# Fitting a minibinder to a phage tail assembly chaperone

How can a small helical protein cover exposed hydrophobic side chains while also satisfying the charges beside them? That is the problem posed by this site on a phage tail assembly chaperone from Alcaligenaceae, where leucines, valines and a tryptophan lie among aspartates and a lysine.

Target sequence: MSKKTEEKVFSLDAPTTFSAVVDIPRPGKDPAPLHLLFRHLTGEQLNAWLAGSKEAKSDAEWLAVIVENWEGVSAEFSVDALAKLVNNYHAPAVTSIVDKFLAELTEVRRGN

Starting binder, 84 residues: NPDAGLSPEERVERAKFRRAAIVIALLLKQVLEYVRRHPEARISQMEPIIQGLLSVLVQLVEEDPERNRETHEQVMAIVREYSD

Backbone model:
Amino acid sequence: MSKKTEEKVFSLDAPTTFSAVVDIPRPGKDPAPLHLLFRHLTGEQLNAWLAGSKEAKSDAEWLAVIVENWEGVSAEFSVDALAKLVNNYHAPAVTSIVDKFLAELTEVRRGN
Amino acid sequence: NPDAGLSPEERVERAKFRRAAIVIALLLKQVLEYVRRHPEARISQMEPIIQGLLSVLVQLVEEDPERNRETHEQVMAIVREYSD
């Protein structure tokens, strides 16, 4: 029996979501972990999302394309709750979320 | 706070440019990380791309440096982390 019949077939369809922890900078304190469920984007979807960054109505609306949910947060996930996060933690939070998303989606940062 | 005193319309415009700058800076970070992991390929193949991204980033941030100071500082922190 060949090893190929005992191995799982490589799926061309990526999982629809993936989890990650984003360390959100805070004034005067160590960063705090934010547990996010990110949406997987194809190469074409990723390009469209990046190209649309200037056209998004807000940071929260832009981030809501890539964030499906979160856990361990004082509010239920919504675009309005994301807007509150961005309003309180500013550009460093936006940068940290996008940095983690790109790193995990492309596997650049953690040894691959 | 570089957004202090801006109208709502000005804040929307500033945020649009900030997001573009963040995207460019983070793509540059990914290119630099790739080059560090693959040192054989980095100089002859990636230098023009890196220089092009740096040029666009500088132009974007320097267009209105007073309004873009926070974005500039964020972008330069990313660049410094991977330039050392």

All structures and binding effects described here come from computation, and none is an experimental measurement. Each design is made from, and compared with, the best one so far, called the parent. Numbered residues belong to the binder unless marked as the target's.

## Design 1

In helix 1, Arg18 forms a salt bridge with target Asp59, and Glu33 grazes target Val108. What follows from tyrosine in place of Arg18 and methionine in place of Glu33?

Result: The pair is predicted to weaken binding, and no reliable pose emerges. Losing the salt bridge may contribute, but the two effects cannot be separated.

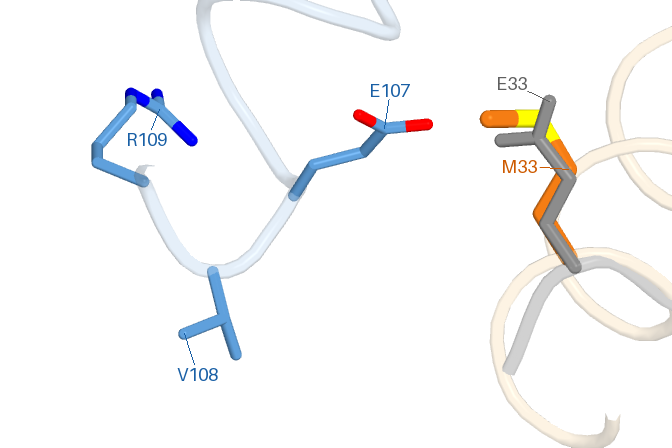
Methionine (orange) in place of Glu33 (gray), with target Glu107, Val108 and Arg109 in blue. In every panel, a dashed line is a polar contact in that particular model; a bond that most other predictions lack is treated as absent in the text.

## Design 2

Arg19 in helix 1 hydrogen-bonds to the backbone of target Ser53 and Ala56, pairs with target Asp59 and rests against target Ser58 and Trp62. Gln74 in helix 3 has no stable contact. How does serine in place of Arg19 fare alongside threonine in place of Gln74?

Result: These substitutions are expected to reduce affinity, and the binder's placement becomes uncertain. Serine is probably too short to reach arginine's partners, and it lacks the charge.

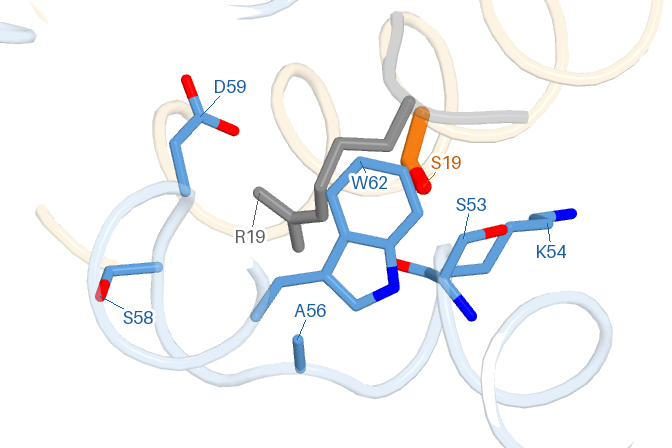
Serine in place of Arg19, overlaid on the parent's pose near target Ser53, Ala56, Asp59 and Trp62.

## Design 3

Along helix 1, Ala20 lies against target Lys54, and Val23 against target Leu50 and Trp62. What happens with serine in place of Ala20 and tyrosine in place of Val23?

Result: Binding is predicted to be impaired, with no dependable model of the complex. Added bulk or polarity may fit this largely nonpolar patch poorly.

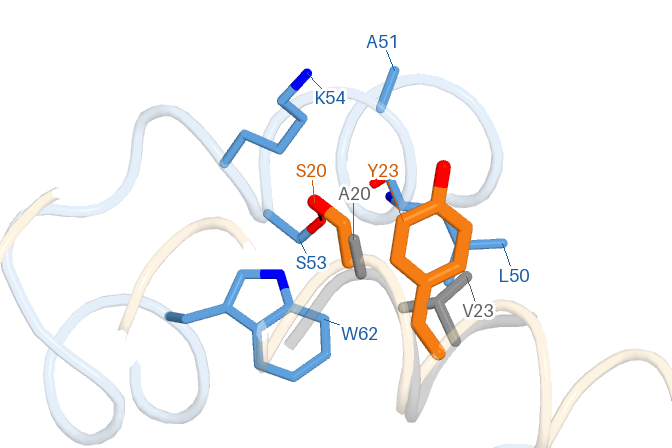
Tyrosine in place of Val23 and serine in place of Ala20, with target Leu50, Lys54 and Trp62.

## Design 4

Arg42 sits in a loop without lasting target contact. Does lysine in place of Arg42 matter?

Result: Predicted binding is essentially unchanged, so the starting design remains the parent. Lysine also stays clear of the target and keeps the positive charge, which probably explains the tie.

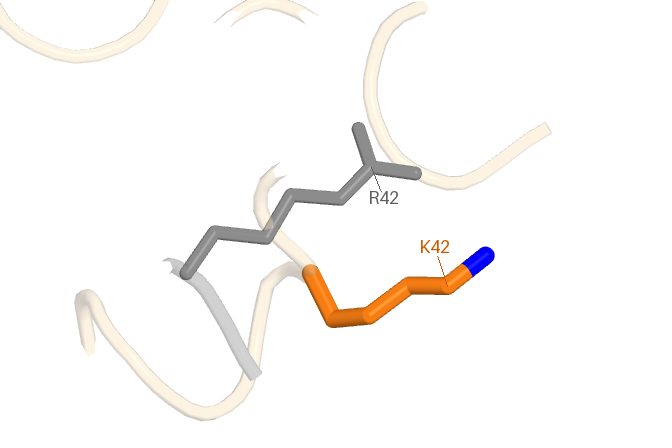
Lysine in place of Arg42, with the parent overlaid on the new pose and no target residue nearby.

## Design 5

Arg19 pairs with target Asp59, and Lys29, farther along helix 1, with target Asp99. What comes of phenylalanine in place of Arg19 and glutamate in place of Lys29?

Result: Together they are predicted to weaken binding, leaving the pose unresolved. Phenylalanine cannot supply arginine's polar interactions, and glutamate may repel the aspartate, so either could be responsible.

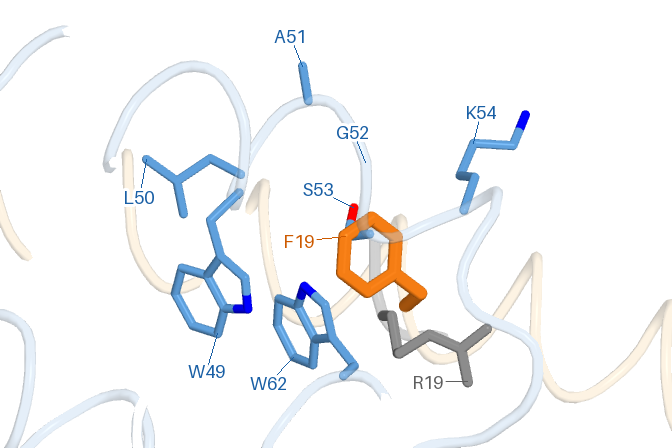
Phenylalanine in place of Arg19, overlaid on the parent's pose near target Leu50, Ser53 and Trp62.

## Design 6

In helix 1, Ile22 brushes target Val94 and Thr95, while Leu26 nestles against target Thr95, Val98 and Asp99. What about valine in place of Ile22 with histidine in place of Leu26?

Result: Reduced affinity is expected, and the binder cannot be placed reliably. A shorter side chain and a polar ring may together cover this target helix less well.

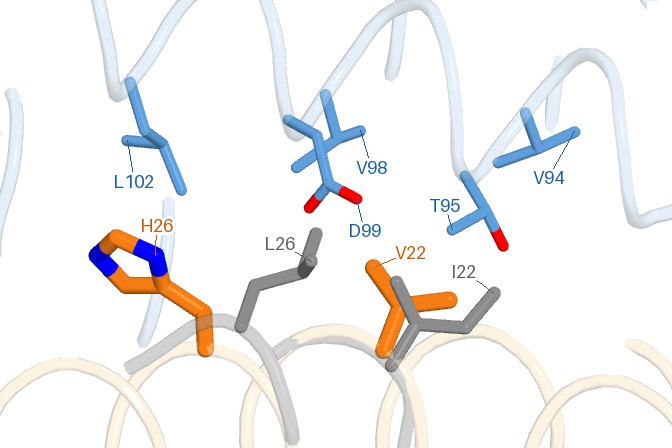
Histidine in place of Leu26 and valine in place of Ile22, with target Val94, Thr95, Val98 and Asp99.

## Design 7

Glu33 makes only glancing contact with target Val108. What does glutamine in place of Glu33 do?

Result: It is predicted to strengthen binding, and this design becomes the parent. Gln33 touches target Val108 just as lightly, so the contacts do not explain the gain. Since the two side chains are similar in shape, removing the negative charge is a plausible cause.

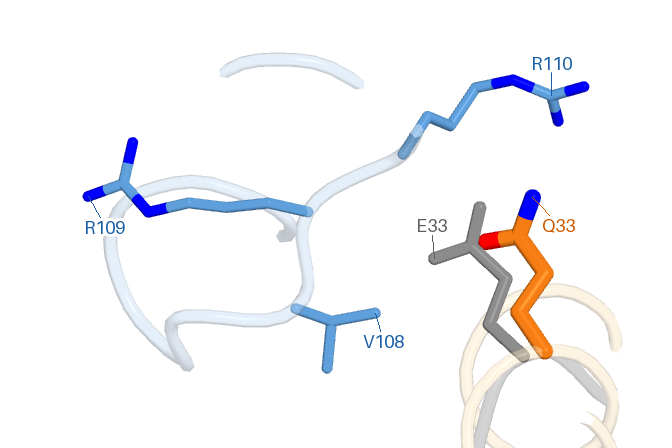
Glutamine in place of Glu33, with target Val108, Arg109 and Arg110.

## Design 8

Gln33 skims target Val108, and Glu81 in helix 3 has no regular target partner. How do glutamate in place of Gln33 and glutamine in place of Glu81 perform?

Result: The combination is predicted to impair binding. Neither new residue holds a target contact. Net charge is unchanged, which suggests that the location of the charge matters.

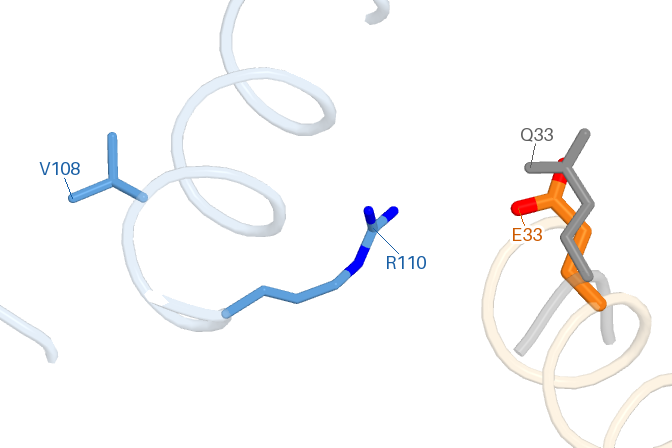
Glutamate in place of Gln33, with target Val108 and Arg110.

## Design 9

Leu27 in helix 1 leans on target Leu50. What is the effect of histidine in place of Leu27?

Result: This single substitution is expected to reduce affinity sharply, and it yields no trustworthy pose. A polar ring is probably a poor replacement in a hydrophobic contact between leucines.

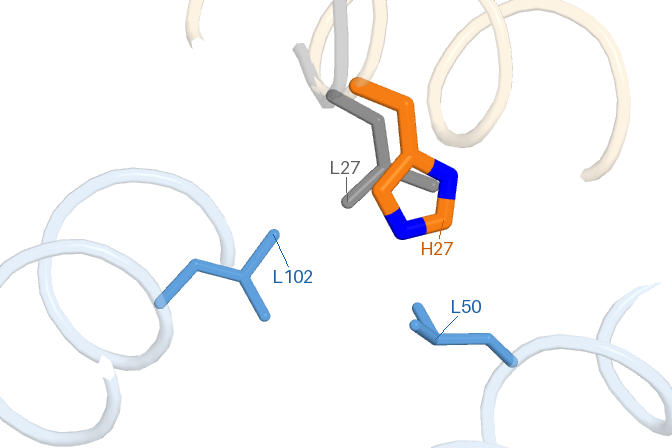
Histidine in place of Leu27, with target Leu50 and Leu102.

## Design 10

Ile78 in helix 3 only just reaches target Thr95. How does histidine in place of Ile78 fare?

Result: It is predicted to weaken binding, with the pose left uncertain. So faint a contact explains little, though isoleucine's shape may help the binder's own helices fit together.

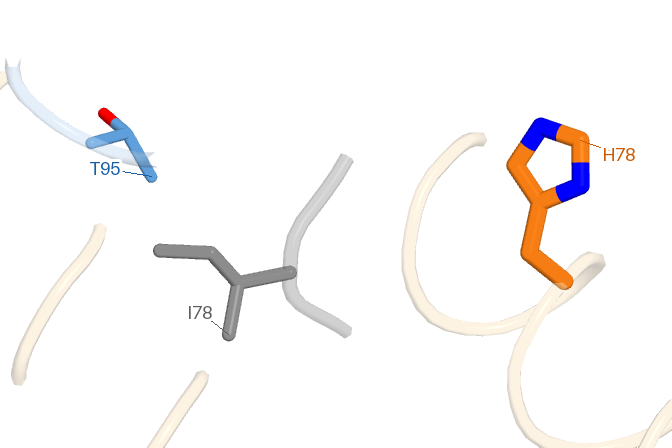
Histidine in place of Ile78, overlaid on the parent's pose near target Thr95.

## Design 11

Leu27 meets target Leu50, and Ile78 grazes target Thr95. What follows from lysine in place of Leu27 and leucine in place of Ile78?

Result: Impaired binding is predicted. The binder shifts on the target, and neither new side chain keeps a stable contact. Lysine, like histidine, may be too polar for position 27, although Leu78 could share the blame.

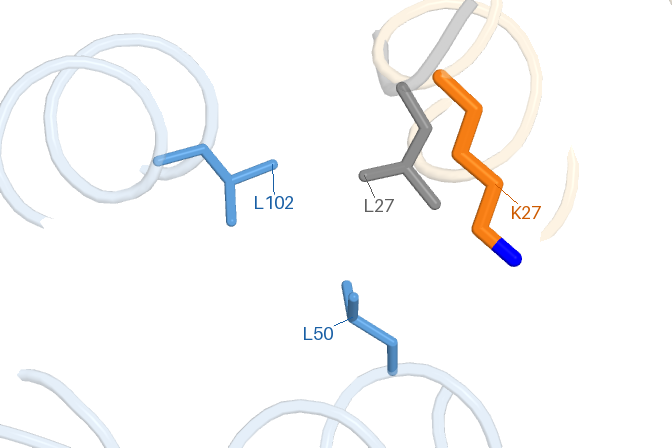
Lysine in place of Leu27, with target Leu50 and Leu102.

## Design 12

Arg19 engages target Ser53, Ala56, Asp59 and Trp62, while Leu26 covers target Thr95, Val98 and Asp99. What happens with glutamate in place of Arg19 and tyrosine in place of Leu26?

Result: The pair is predicted to weaken binding greatly, and no convincing pose is found. Glutamate may repel target Asp59, and tyrosine may crowd the space that leucine fills.

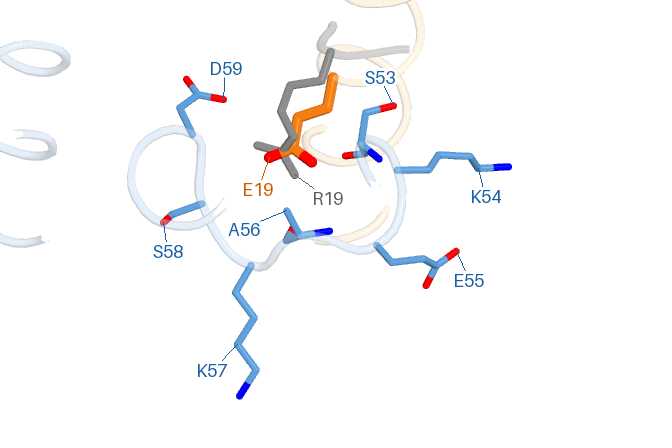
Glutamate in place of Arg19, overlaid on the parent's pose near target Ser53, Ala56 and Asp59.

## Design 13

Val23 contacts target Leu50 and Trp62, and Gln30, on the same helix, contacts target Leu102. What about isoleucine in place of Val23 with serine in place of Gln30?

Result: Affinity is expected to be much reduced, with no settled placement. The space at position 23 may be too tight for an extra carbon, or serine may fall short of the target's leucine.

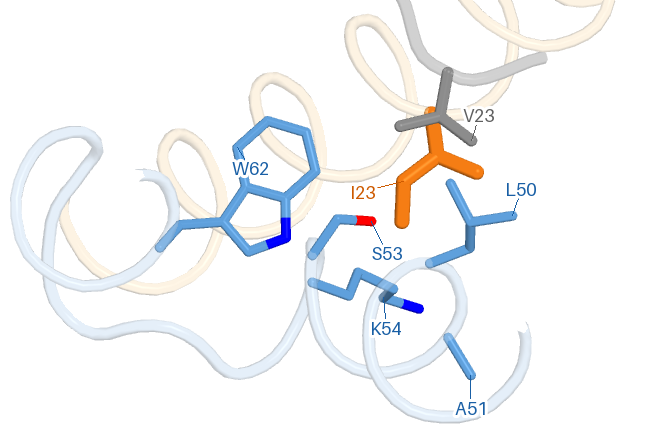
Isoleucine in place of Val23, overlaid on the parent's pose near target Leu50 and Trp62.

## Design 14

Besides its hydrogen bonds and salt bridge, Arg19 lies against the aromatic target Trp62. What does tyrosine in place of Arg19 do on its own?

Result: It is predicted to impair binding severely, and the complex cannot be modelled with confidence. This isolates position 19, suggesting that an aromatic ring cannot make up for arginine's charge and its bonds to the target backbone.

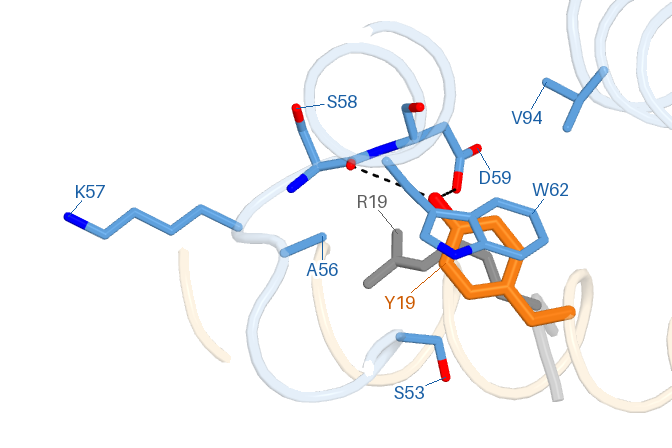
Tyrosine in place of Arg19, with target Ser53, Ala56, Asp59 and Trp62.

## Design 15

Ile22 lightly touches target Thr95, while Glu70 in helix 3 has no persistent contact. How do tyrosine in place of Ile22 and leucine in place of Glu70 perform?

Result: They are expected to reduce affinity greatly, leaving the pose in doubt. The parent's sparse contacts do not explain this, although tyrosine might be too large for the gap.

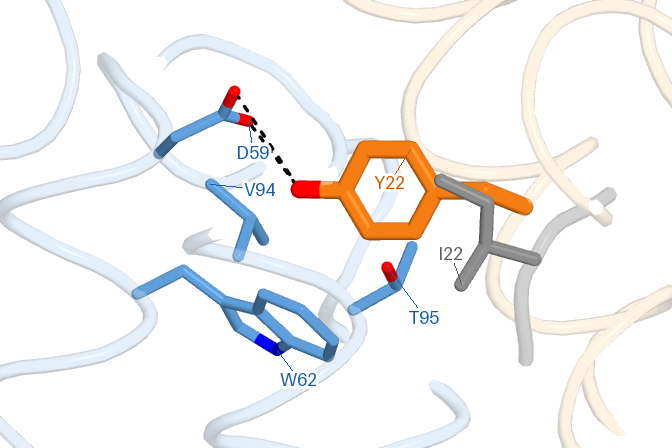
Tyrosine in place of Ile22, with target Asp59, Trp62, Val94 and Thr95.

## Design 16

Pro2, in the N-terminal loop, has no consistent target partner, and Gln74 brushes target Ala91 and Pro92 in this parent. What comes of glutamate in place of Pro2 and arginine in place of Gln74?

Result: Binding is predicted to weaken, and no reliable arrangement emerges. These marginal contacts offer no clear reason.

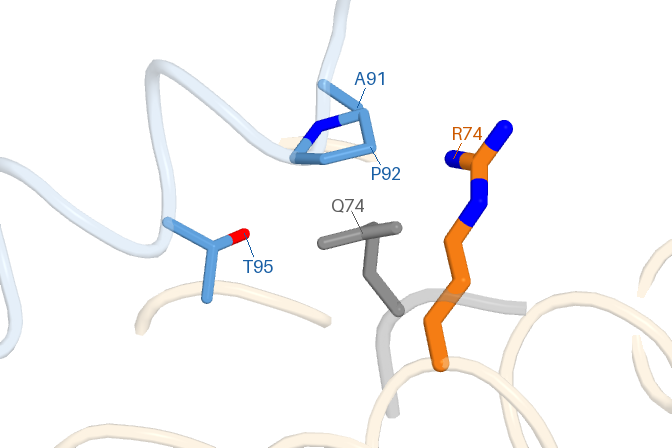
Arginine in place of Gln74, overlaid on the parent's pose near target Ala91, Pro92 and Thr95.

## Design 17

Lys29 forms a salt bridge with target Asp99, and Gln33 grazes target Val108. What follows from tyrosine in place of Lys29 and aspartate in place of Gln33?

Result: The combination is predicted to impair binding severely, with no dependable pose. Removing the salt bridge and returning an acid to position 33 may both contribute.

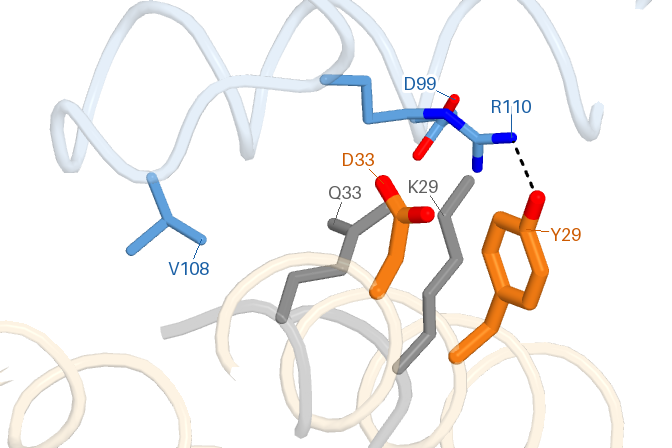
Tyrosine in place of Lys29 and aspartate in place of Gln33, with target Asp99, Val108 and Arg110.

## Design 18

Neither Phe17 in helix 1 nor Arg42 in its loop holds a target contact. What happens with histidine in place of Phe17 and lysine in place of Arg42?

Result: The pair is expected to enhance affinity greatly, and both substitutions pass into the new parent. His17 rests against target Lys54, while Lys42 still has no stable contact. Elsewhere, Val56 in helix 2 gains contact with target Asn47 and Ala51, and Arg18 loses its salt bridge to target Asp59. Lys42 alone is neutral in design 4, albeit on another parent, so His17 is the likelier cause, perhaps by letting helix 2 settle closer to the target.

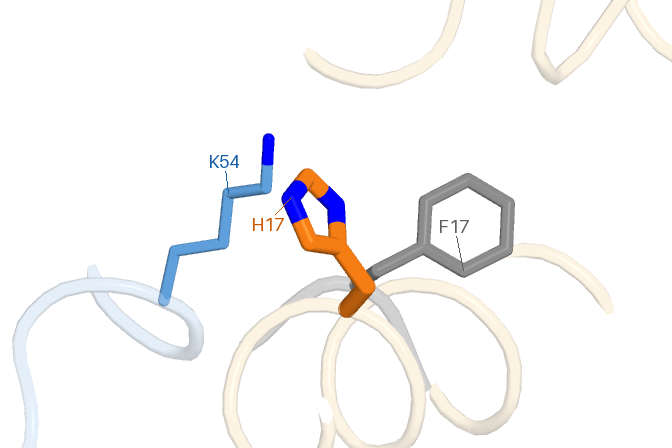
Histidine in place of Phe17, with target Lys54.

## Design 19

In this parent, Gln33 has no lasting contact with the target. What is the effect of glutamate in place of Gln33?

Result: It is predicted to weaken binding greatly, so Gln33 stays. Glu33 also lacks a stable contact, while salt bridges appear between Arg18 and target Asp59 and between Glu63 and target Lys54. The contacts do not explain the loss, but a longer-range penalty on negative charge here would agree with design 7.

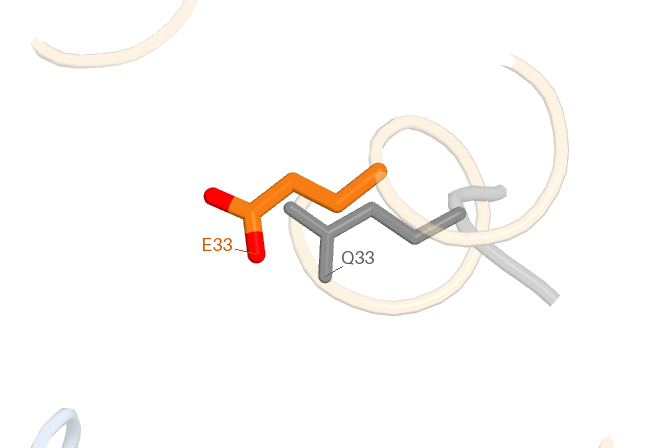
Glutamate in place of Gln33, with no target residue close enough to show.

## What this target wants from a binder

The best overall is design 18, which carries His17, Gln33 and Lys42. It is predicted to bind far more strongly than the starting design, with a confidently modelled interface.

Final sequence: NPDAGLSPEERVERAKHRRAAIVIALLLKQVLQYVRRHPEAKISQMEPIIQGLLSVLVQLVEEDPERNRETHEQVMAIVREYSD

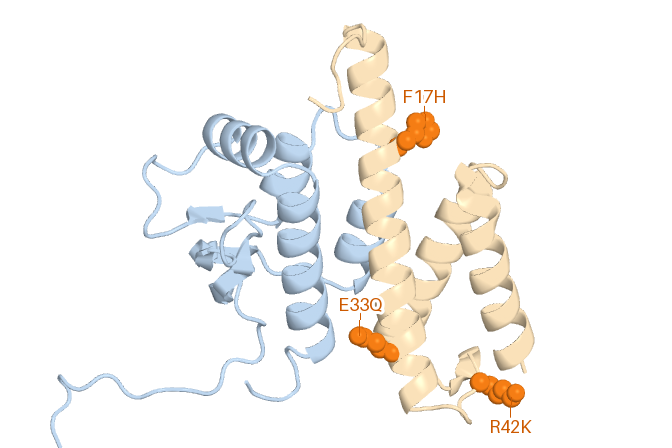
The whole final complex, with the target pale blue, the binder pale orange and the side chains that differ from the start as orange spheres.

The predictions favor an interface carried mainly by helix 1, with positive charges flanking a hydrophobic strip. Arginine at position 19 meets target Asp59, Trp62 and the nearby backbone, and lysine at 29 meets target Asp99. Between them, aliphatic side chains suit the surface: Ile22 on target Val94 and Thr95, Val23 on target Leu50 and Trp62, and Leu26 around target Val98. Lys16, His17 and Ala20 gather around target Lys54. Helix 2 adds the nonpolar Ile49, Leu53, Val56 and Leu60, chiefly against the target helix bearing Leu46 and Ala51, although no design varies them.

The predictions also favor leucine at 27 and neutral glutamine at 33, even though neither is among the final design's main contacts. They disfavor replacing Arg19, putting a polar side chain at 27 or an acid at 33, and introducing histidine at 78. Larger side chains at 22, 23 and 26 and the loss of Lys29 look unfavorable too, but that evidence comes only from paired substitutions. Extra salt bridges alone do not guarantee stronger predicted binding.